The target was S-ribosylhomocysteine lyase from Bifidobacterium longum: MAEETAEKPVVESFQLDHTKVKAPYVRYIDTETGPHGDVISNYDLRLTQPNKQAIPTGGLHTIEHTIAVLLRERIPGYIDCSPFGCRTGFHLLTWGTHPTEEVAKALKESLEFIAYKATWDDVPATTEKSCGNYRDHSLFTAKEWAKQILEEGISSDPFERKVV

The starting design was a 65-residue minibinder: MTEEQRRRLRALRDEMRAFAQRNPDTSFNALRTMIRALYGVKSLDQLTEEDADEVFAMLEKRAKR

Structure prediction before any mutation:
């Protein structure tokens, strides 16, 4: 019987009050440990303020495809990055645990590439064969929203602005 | 795969969907990806009965966290 639940912090990922956060930010959600001791960490990569702005689907889709490559190159142990249904951010999974400052810097560098350097050649899987909705892509929108997010600054903390 | 194993796999998928509905920052796909990575399987139907039991326990624990 686990006697520790009363002393553990409230699980913020399950109980997050979206009205209290100040996007853009990186938030550590939690970890899970597998049967062999391997650890997966979960992060909230919040790009727009919840309930205020949602990234248009074409831009989000293009960011999704592009950022998967960019974060894999920059985060050791990268597993997956998938969008929230509300279109305000992404759920990042990694092997091991990384400081949110390091994840935020990787996200910043990735968005800088999207905003200022990416071309369609940098957006993978945009064909009818490779993508389930290949027409719903917009590099222009992806770049415009990346620029906005960078201009607002990516915080390593969801509640107090600590822009990296 | 036996009918009992098939039923248990369906129950696991249903629980994962219900969990994702209750937890808006956790999608079914993200949860599935995490489980497949943790257990080294290419799909959920490759989980052993023991691993599937552990996943159910994990989901219960996460629901309380």
């Amino acid at each position: 019987m686990a006697e520790e639940t009363a002393e553990k912090p409230v699980v913020e990922s399950f109980q997050l009050d979206h009205t209290k956060v100040k996007a853009p930010y990186v938030r550590y959600i939690d970890t899970e440990t597998g049967p062999h001791g391997d650890v997966i960490s979960n992060y909230d990569l919040r790009l727009t303020q919840p309930n205020k702005q949602a990234i248009p689907t074409g831009g989000l889709h293009t960011i999704e495809h592009t950022i998967a490559v960019l974060l894999r190159e920059r985060i050791p142990g990268y597993i997956d990055c998938s969008p929230f249904g509300c279109r305000t951010g992404f759920h990042l999974l990694t092997w091991g645990t990384h400081p949110t400052e390091e994840v935020a810097k990787a996200l910043k560098e990735s968005l800088e590439f999207i905003a200022y350097k990416a071309t369609w050649d940098d957006v993978p899987a945009t064909t009818e064969k490779s993508c389930g909705n290949y027409r719903d892509h917009s590099l222009f929108t992806a770049k415009e929203w990346a620029k906005q997010i960078l201009e607002e600054g990516i915080s390593s903390d969801p509640f107090e602005r600590k822009v990296v | 795969m036996t009918e009992e194993q098939r039923r248990r796999l369906r129950a696991l998928r249903d629980e994962m969907r219900a969990f994702a509905q209750r937890n808006p920052d956790t999608s079914f796909n993200a949860l599935r990806t995490m489980i497949r990575a943790l257990y080294g399987v290419k799909s959920l139907d490759q989980l052993t009965e023991e691993d599937a039991d552990e996943v159910f326990a994990m989901l219960e624990k996460r629901a309380k966290r």

The site lay mainly on the target's strands, where hydrophobic I40, L93 and W95 sat among charged and polar residues such as R27, D30, E32, D80 and H91. The binder met it with its second helix, the preceding loop and its C-terminal end. All structures and outcomes here were computed predictions, untested by experiment.

## Mutant 1: L38F and R65W

In the starting binder, L38 on the second helix touched target G34 and I40, while terminal R65 formed salt bridges with target D30 and E32. Making both aromatic left predicted binding about the same, and the pair was dropped. In a shifted pose, F38 reached target P35 and W95, and W65 lay against target E32 and G34. The added packing may have been offset by the lost salt bridges.

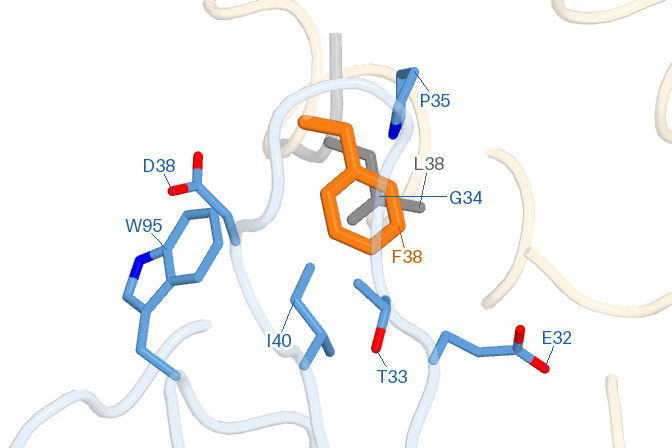
L38F among target E32, P35, I40 and W95, with the old side chain gray, the new one orange and target residues blue. These views use one predicted model apiece and draw its polar contacts as dashes; the description keeps to bonds found in a majority of the models.

## Mutant 2: L38Y

Tyrosine replaced binder L38 beside target G34 and I40. This mutant was predicted to bind far more weakly than the start and had no reliable pose. Burying an unpaired hydroxyl might have been costly, but no contacts could confirm that.

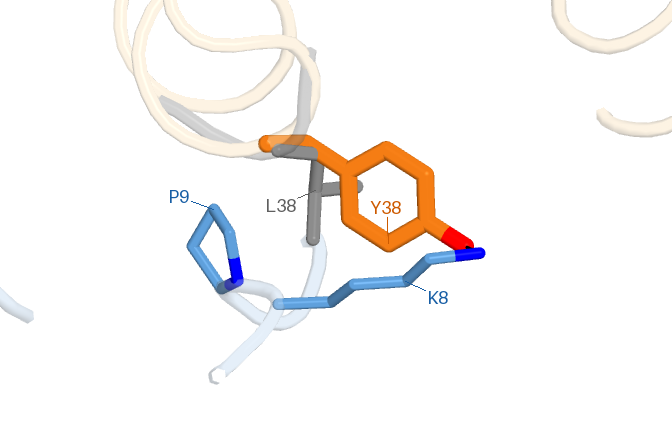
L38Y near target K8 and P9, with the old binder overlaid on the new pose.

## Mutant 3: L38F

The same leucine became phenylalanine, with binder R65 intact. Slightly tighter binding was predicted, making this the current lead. The ring covered target E32 through P35, plus D38, I40 and W95, and probably filled that surface better than leucine.

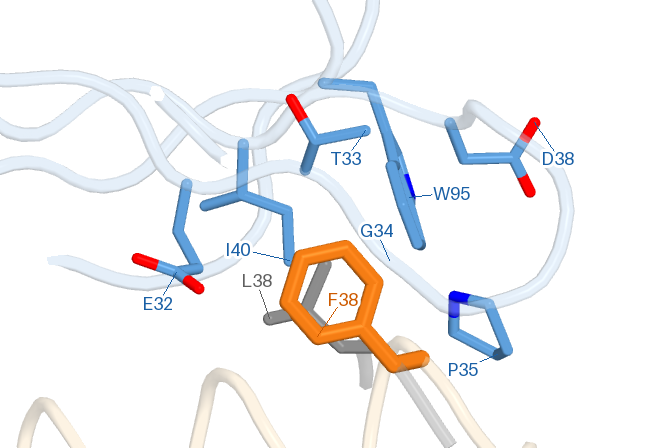
L38F with target E32 through P35, D38, I40 and W95.

## Mutant 4: M34V

Binder M34, on the second helix, rested against target I40 and L93. With valine there, the design was predicted to bind more weakly, so methionine stayed. V34 kept both contacts, although binder T33 lost target D80. A short, beta-branched side chain may have suited the helix less well.

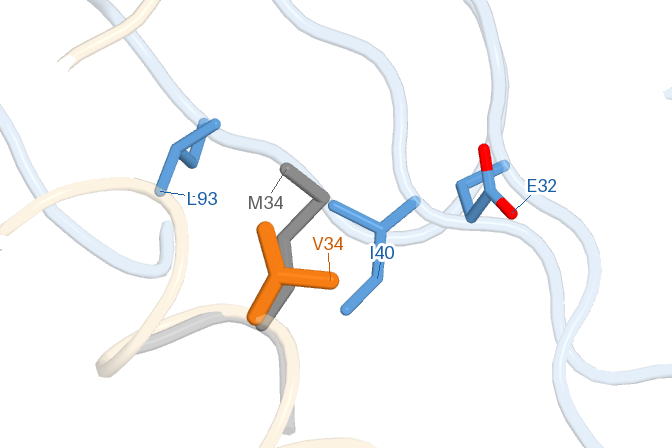
M34V beside target E32, I40 and L93.

## Mutant 5: R32A and M34I

On the binder's second helix, R32 had no lasting target contact, while M34 touched target I40 and L93. Substituting alanine and isoleucine made little difference to predicted binding, and neither was kept. A32 made no steady contact either, and I34 added target E32. Their separate effects could not be distinguished.

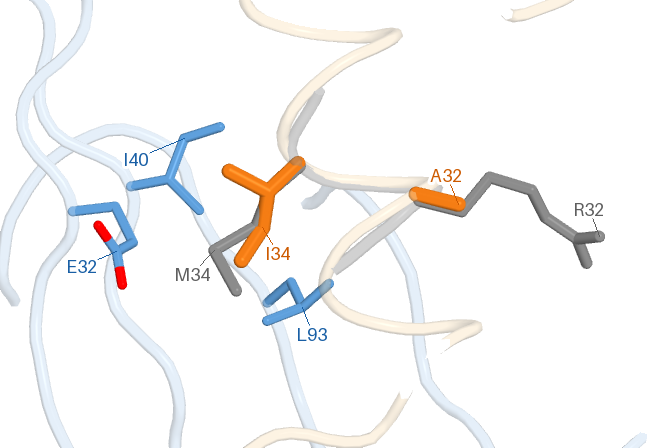
M34I and R32A, with target E32, I40 and L93.

## Mutant 6: M34W and R65V

Tryptophan replaced binder M34 over target I40 and L93, and valine replaced R65, which now only grazed target V10, E12, T31 and E32. The pair was predicted to bind far more weakly and was discarded. No dependable pose emerged. Tryptophan may have been too bulky, but either mutation could have contributed.

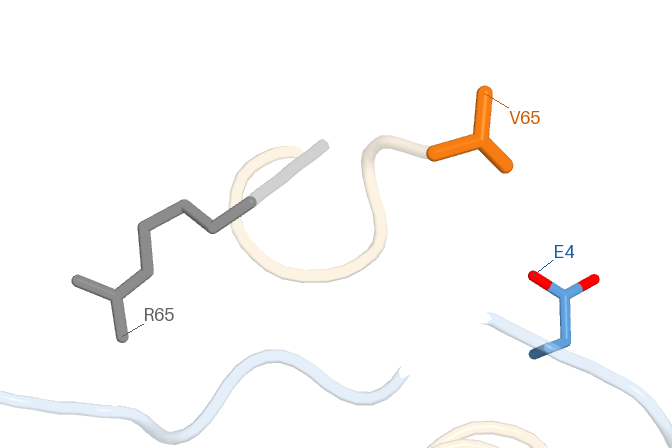
R65V near target E4, with the old binder superimposed on the new pose.

## Mutant 7: A30Y

Binder A30, a second-helix residue just brushing target L93, became tyrosine. Predicted binding weakened, and the current lead stood. Y30 touched L93 and hydrogen-bonded to target N42, but the pose moved and binder D25 lost its contacts with target R27, I29 and N42. The rigid ring probably displaced the neighboring loop.

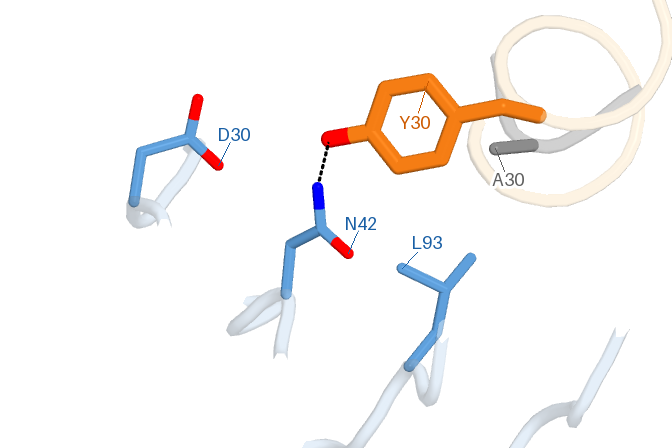
A30Y with target D30, N42 and L93.

## Mutant 8: N29H and A30M

Histidine replaced binder N29, which had no steady partner, and methionine replaced adjacent A30, near target L93. Predicted to bind more tightly, this mutant became the current lead. H29 hydrogen-bonded to target D80, and M30 settled against target N42, H91 and L93. Flexible methionine seemed to fit where tyrosine had not, though this comparison could credit only the pair.

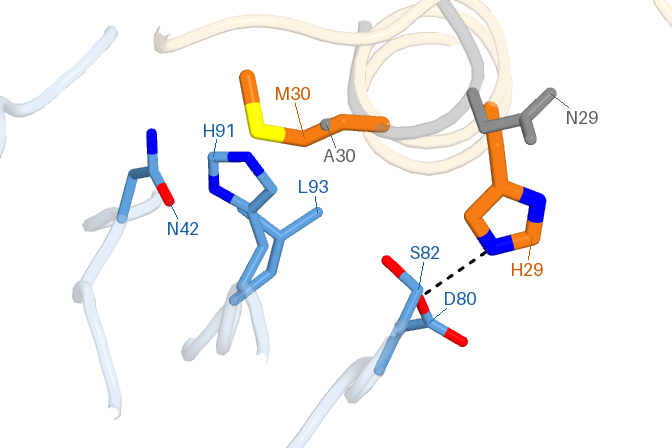
N29H and A30M among target N42, D80, S82, H91 and L93.

## Mutant 9: M34I

Binder M34, now against target E32 and I40, was changed to isoleucine alone. The prediction was for weaker binding, so the mutation was dropped. I34 kept I40 but traded E32 for target L93. As with valine, shorter reach or beta-branching was a plausible cause, perhaps masked in mutant 5 by its different surroundings.

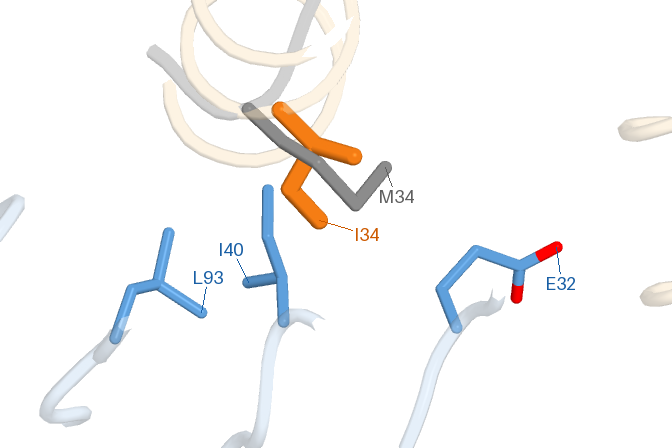
M34I with target E32, I40 and L93.

## Mutant 10: D25W

In the binder's loop, D25 formed a salt bridge with target R27, touched I29 and made a backbone hydrogen bond to N42. The tryptophan mutant was predicted to bind more weakly and was set aside. W25 lay against target F14 and I29, with a backbone hydrogen bond to H91. That packing apparently could not replace the charge pairing.

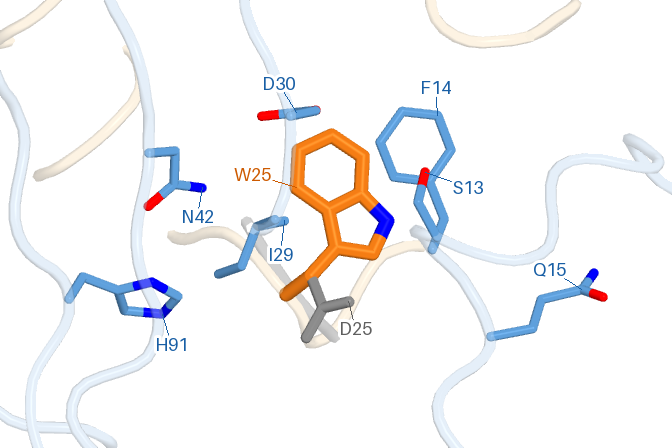
D25W with target F14, I29, N42 and H91.

## Mutant 11: H29N

Binder H29, hydrogen-bonded to target D80, was returned to asparagine while M30 remained. The reversion weakened predicted binding, so histidine stayed. N29 found no stable contact, suggesting that histidine had contributed in its own right, probably by reaching D80.

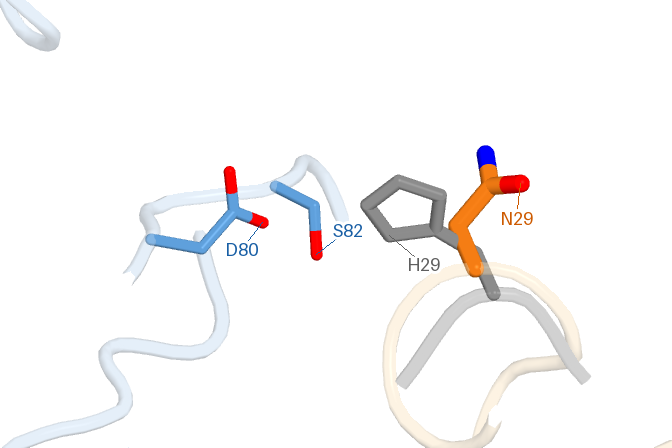
H29N beside target D80 and S82.

## Mutant 12: F28P and E54G

Binder F28, early in the second helix and without a steady target contact, became proline. E54, on the third helix and skimming target P35, became glycine. Predicted binding was essentially unchanged, and neither was carried forward. Neither new residue engaged the target, which likely explained the tolerance.

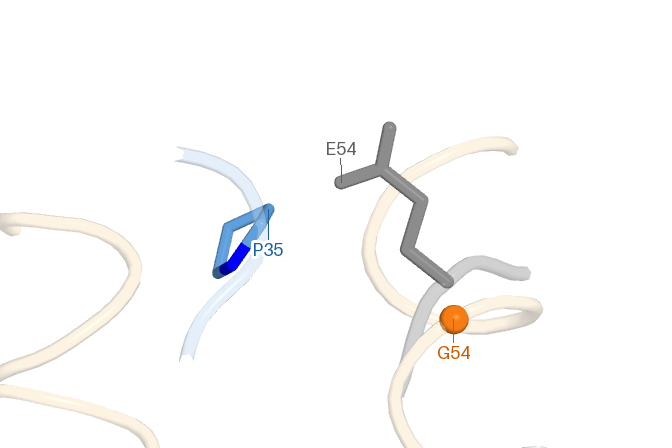
E54G near target P35.

## Mutant 13: N23D and T26S

Two binder loop residues changed: N23, lightly touching target F14, and T26, lightly touching target H91. The resulting design was predicted to bind more tightly and took over as the current lead. D23 had no steady partner, and S26 still only grazed H91. Elsewhere, binder H29 gained target S82, and binder R65 paired with target D30. Contacts at the mutated positions did not explain the gain.

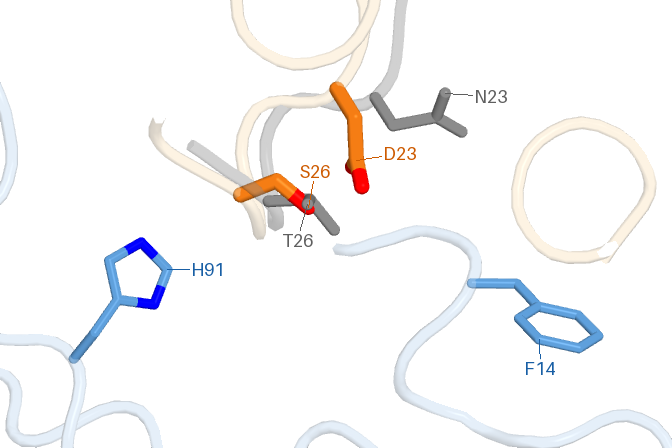
N23D and T26S with target F14 and H91.

## Mutant 14: R22N

Asparagine replaced R22, which sat on the binder's first helix without a persistent target contact. The mutant was predicted to bind about as tightly as the current lead, which was retained. N22 made a backbone hydrogen bond to target Q15, perhaps too peripheral to matter.

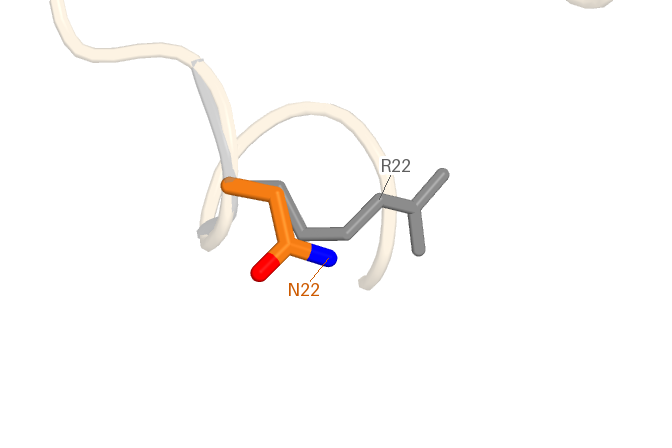
R22N, with the old binder overlaid on the new pose and no target residue close enough to draw.

## Mutant 15: M34I

Isoleucine again replaced binder M34 against target E32 and I40, this time alongside D23 and S26. Binding was predicted to be weaker, and methionine was kept. I34 touched target I40 and L93, while binder R62 lost its packing against target E32 and binder R65 lost its salt bridge. The branched side chain may have altered how the helices sat.

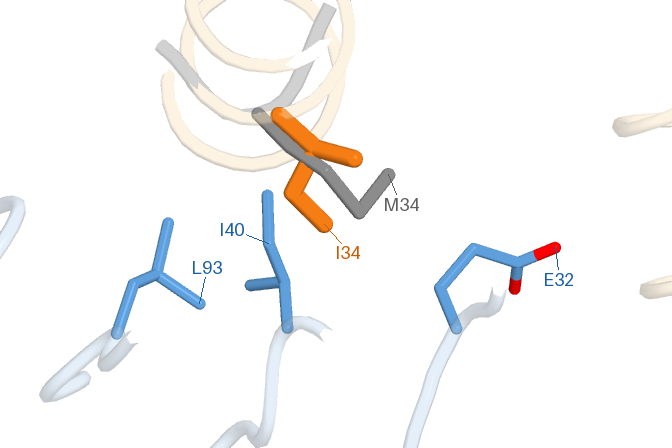
M34I among target E32, I40 and L93.

## Mutant 16: M30Y and F38T

Tyrosine replaced binder M30, which touched target H91 and L93, and threonine replaced F38, which covered target E32 through P35, I40 and W95. This combination was predicted to bind far more weakly and was rejected. It could not be placed reliably. Crowding at one position and lost hydrophobic surface at the other may both have contributed.

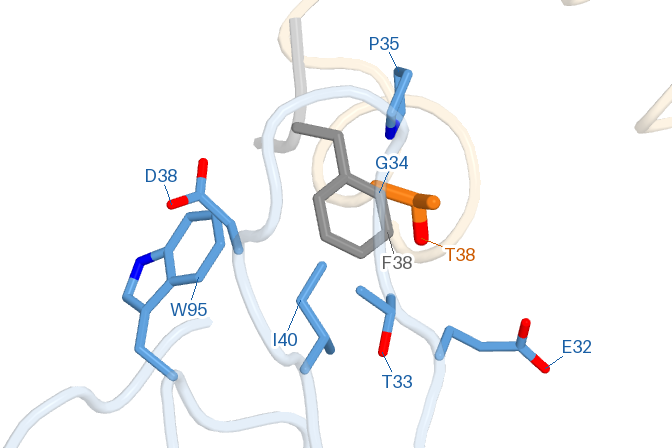
F38T with target E32 through P35, D38, I40 and W95.

## The final design

The best design carried N23D, T26S, N29H, A30M and L38F: MTEEQRRRLRALRDEMRAFAQRDPDSSFHMLRTMIRAFYGVKSLDQLTEEDADEVFAMLEKRAKR

It was predicted to bind far more tightly than the start, with a confidently modelled interface.

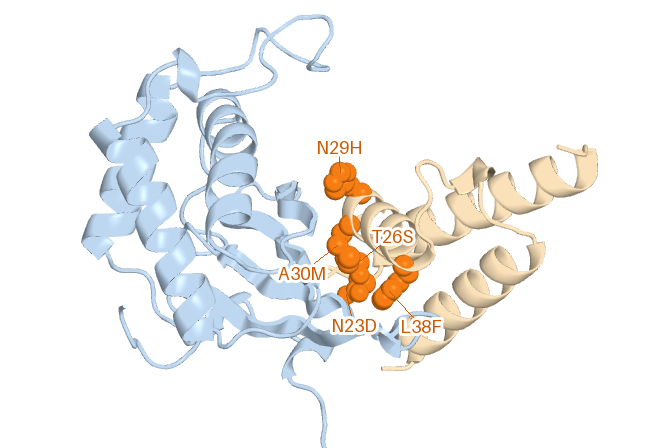
The final complex, with the target pale blue, the binder pale orange and side chains differing from the start as orange spheres.

The predictions favored a hydrophobic face on the binder's second helix. Phenylalanine suited position 38, over target P35, I40 and W95, and flexible methionine suited position 34, against target E32 and I40. Binder M30 covered target H91 and L93, though its benefit was never isolated. Binder T33, A37 and Y39 completed this face but were not varied.

Around that face, the predictions favored polar partners: binder D25 for target R27, and binder H29 for target D80. Binder R62 and R65 supplied positive charge to the target's D30 and E32 patch, although neither was tested alone. Binder D23 and S26 were supported only as a pair.

The predictions disfavored tyrosine at binder positions 30 and 38, beta-branched residues at 34, tryptophan at 25 and asparagine at 29. M34W and F38T also warranted caution, although each appeared only alongside another mutation.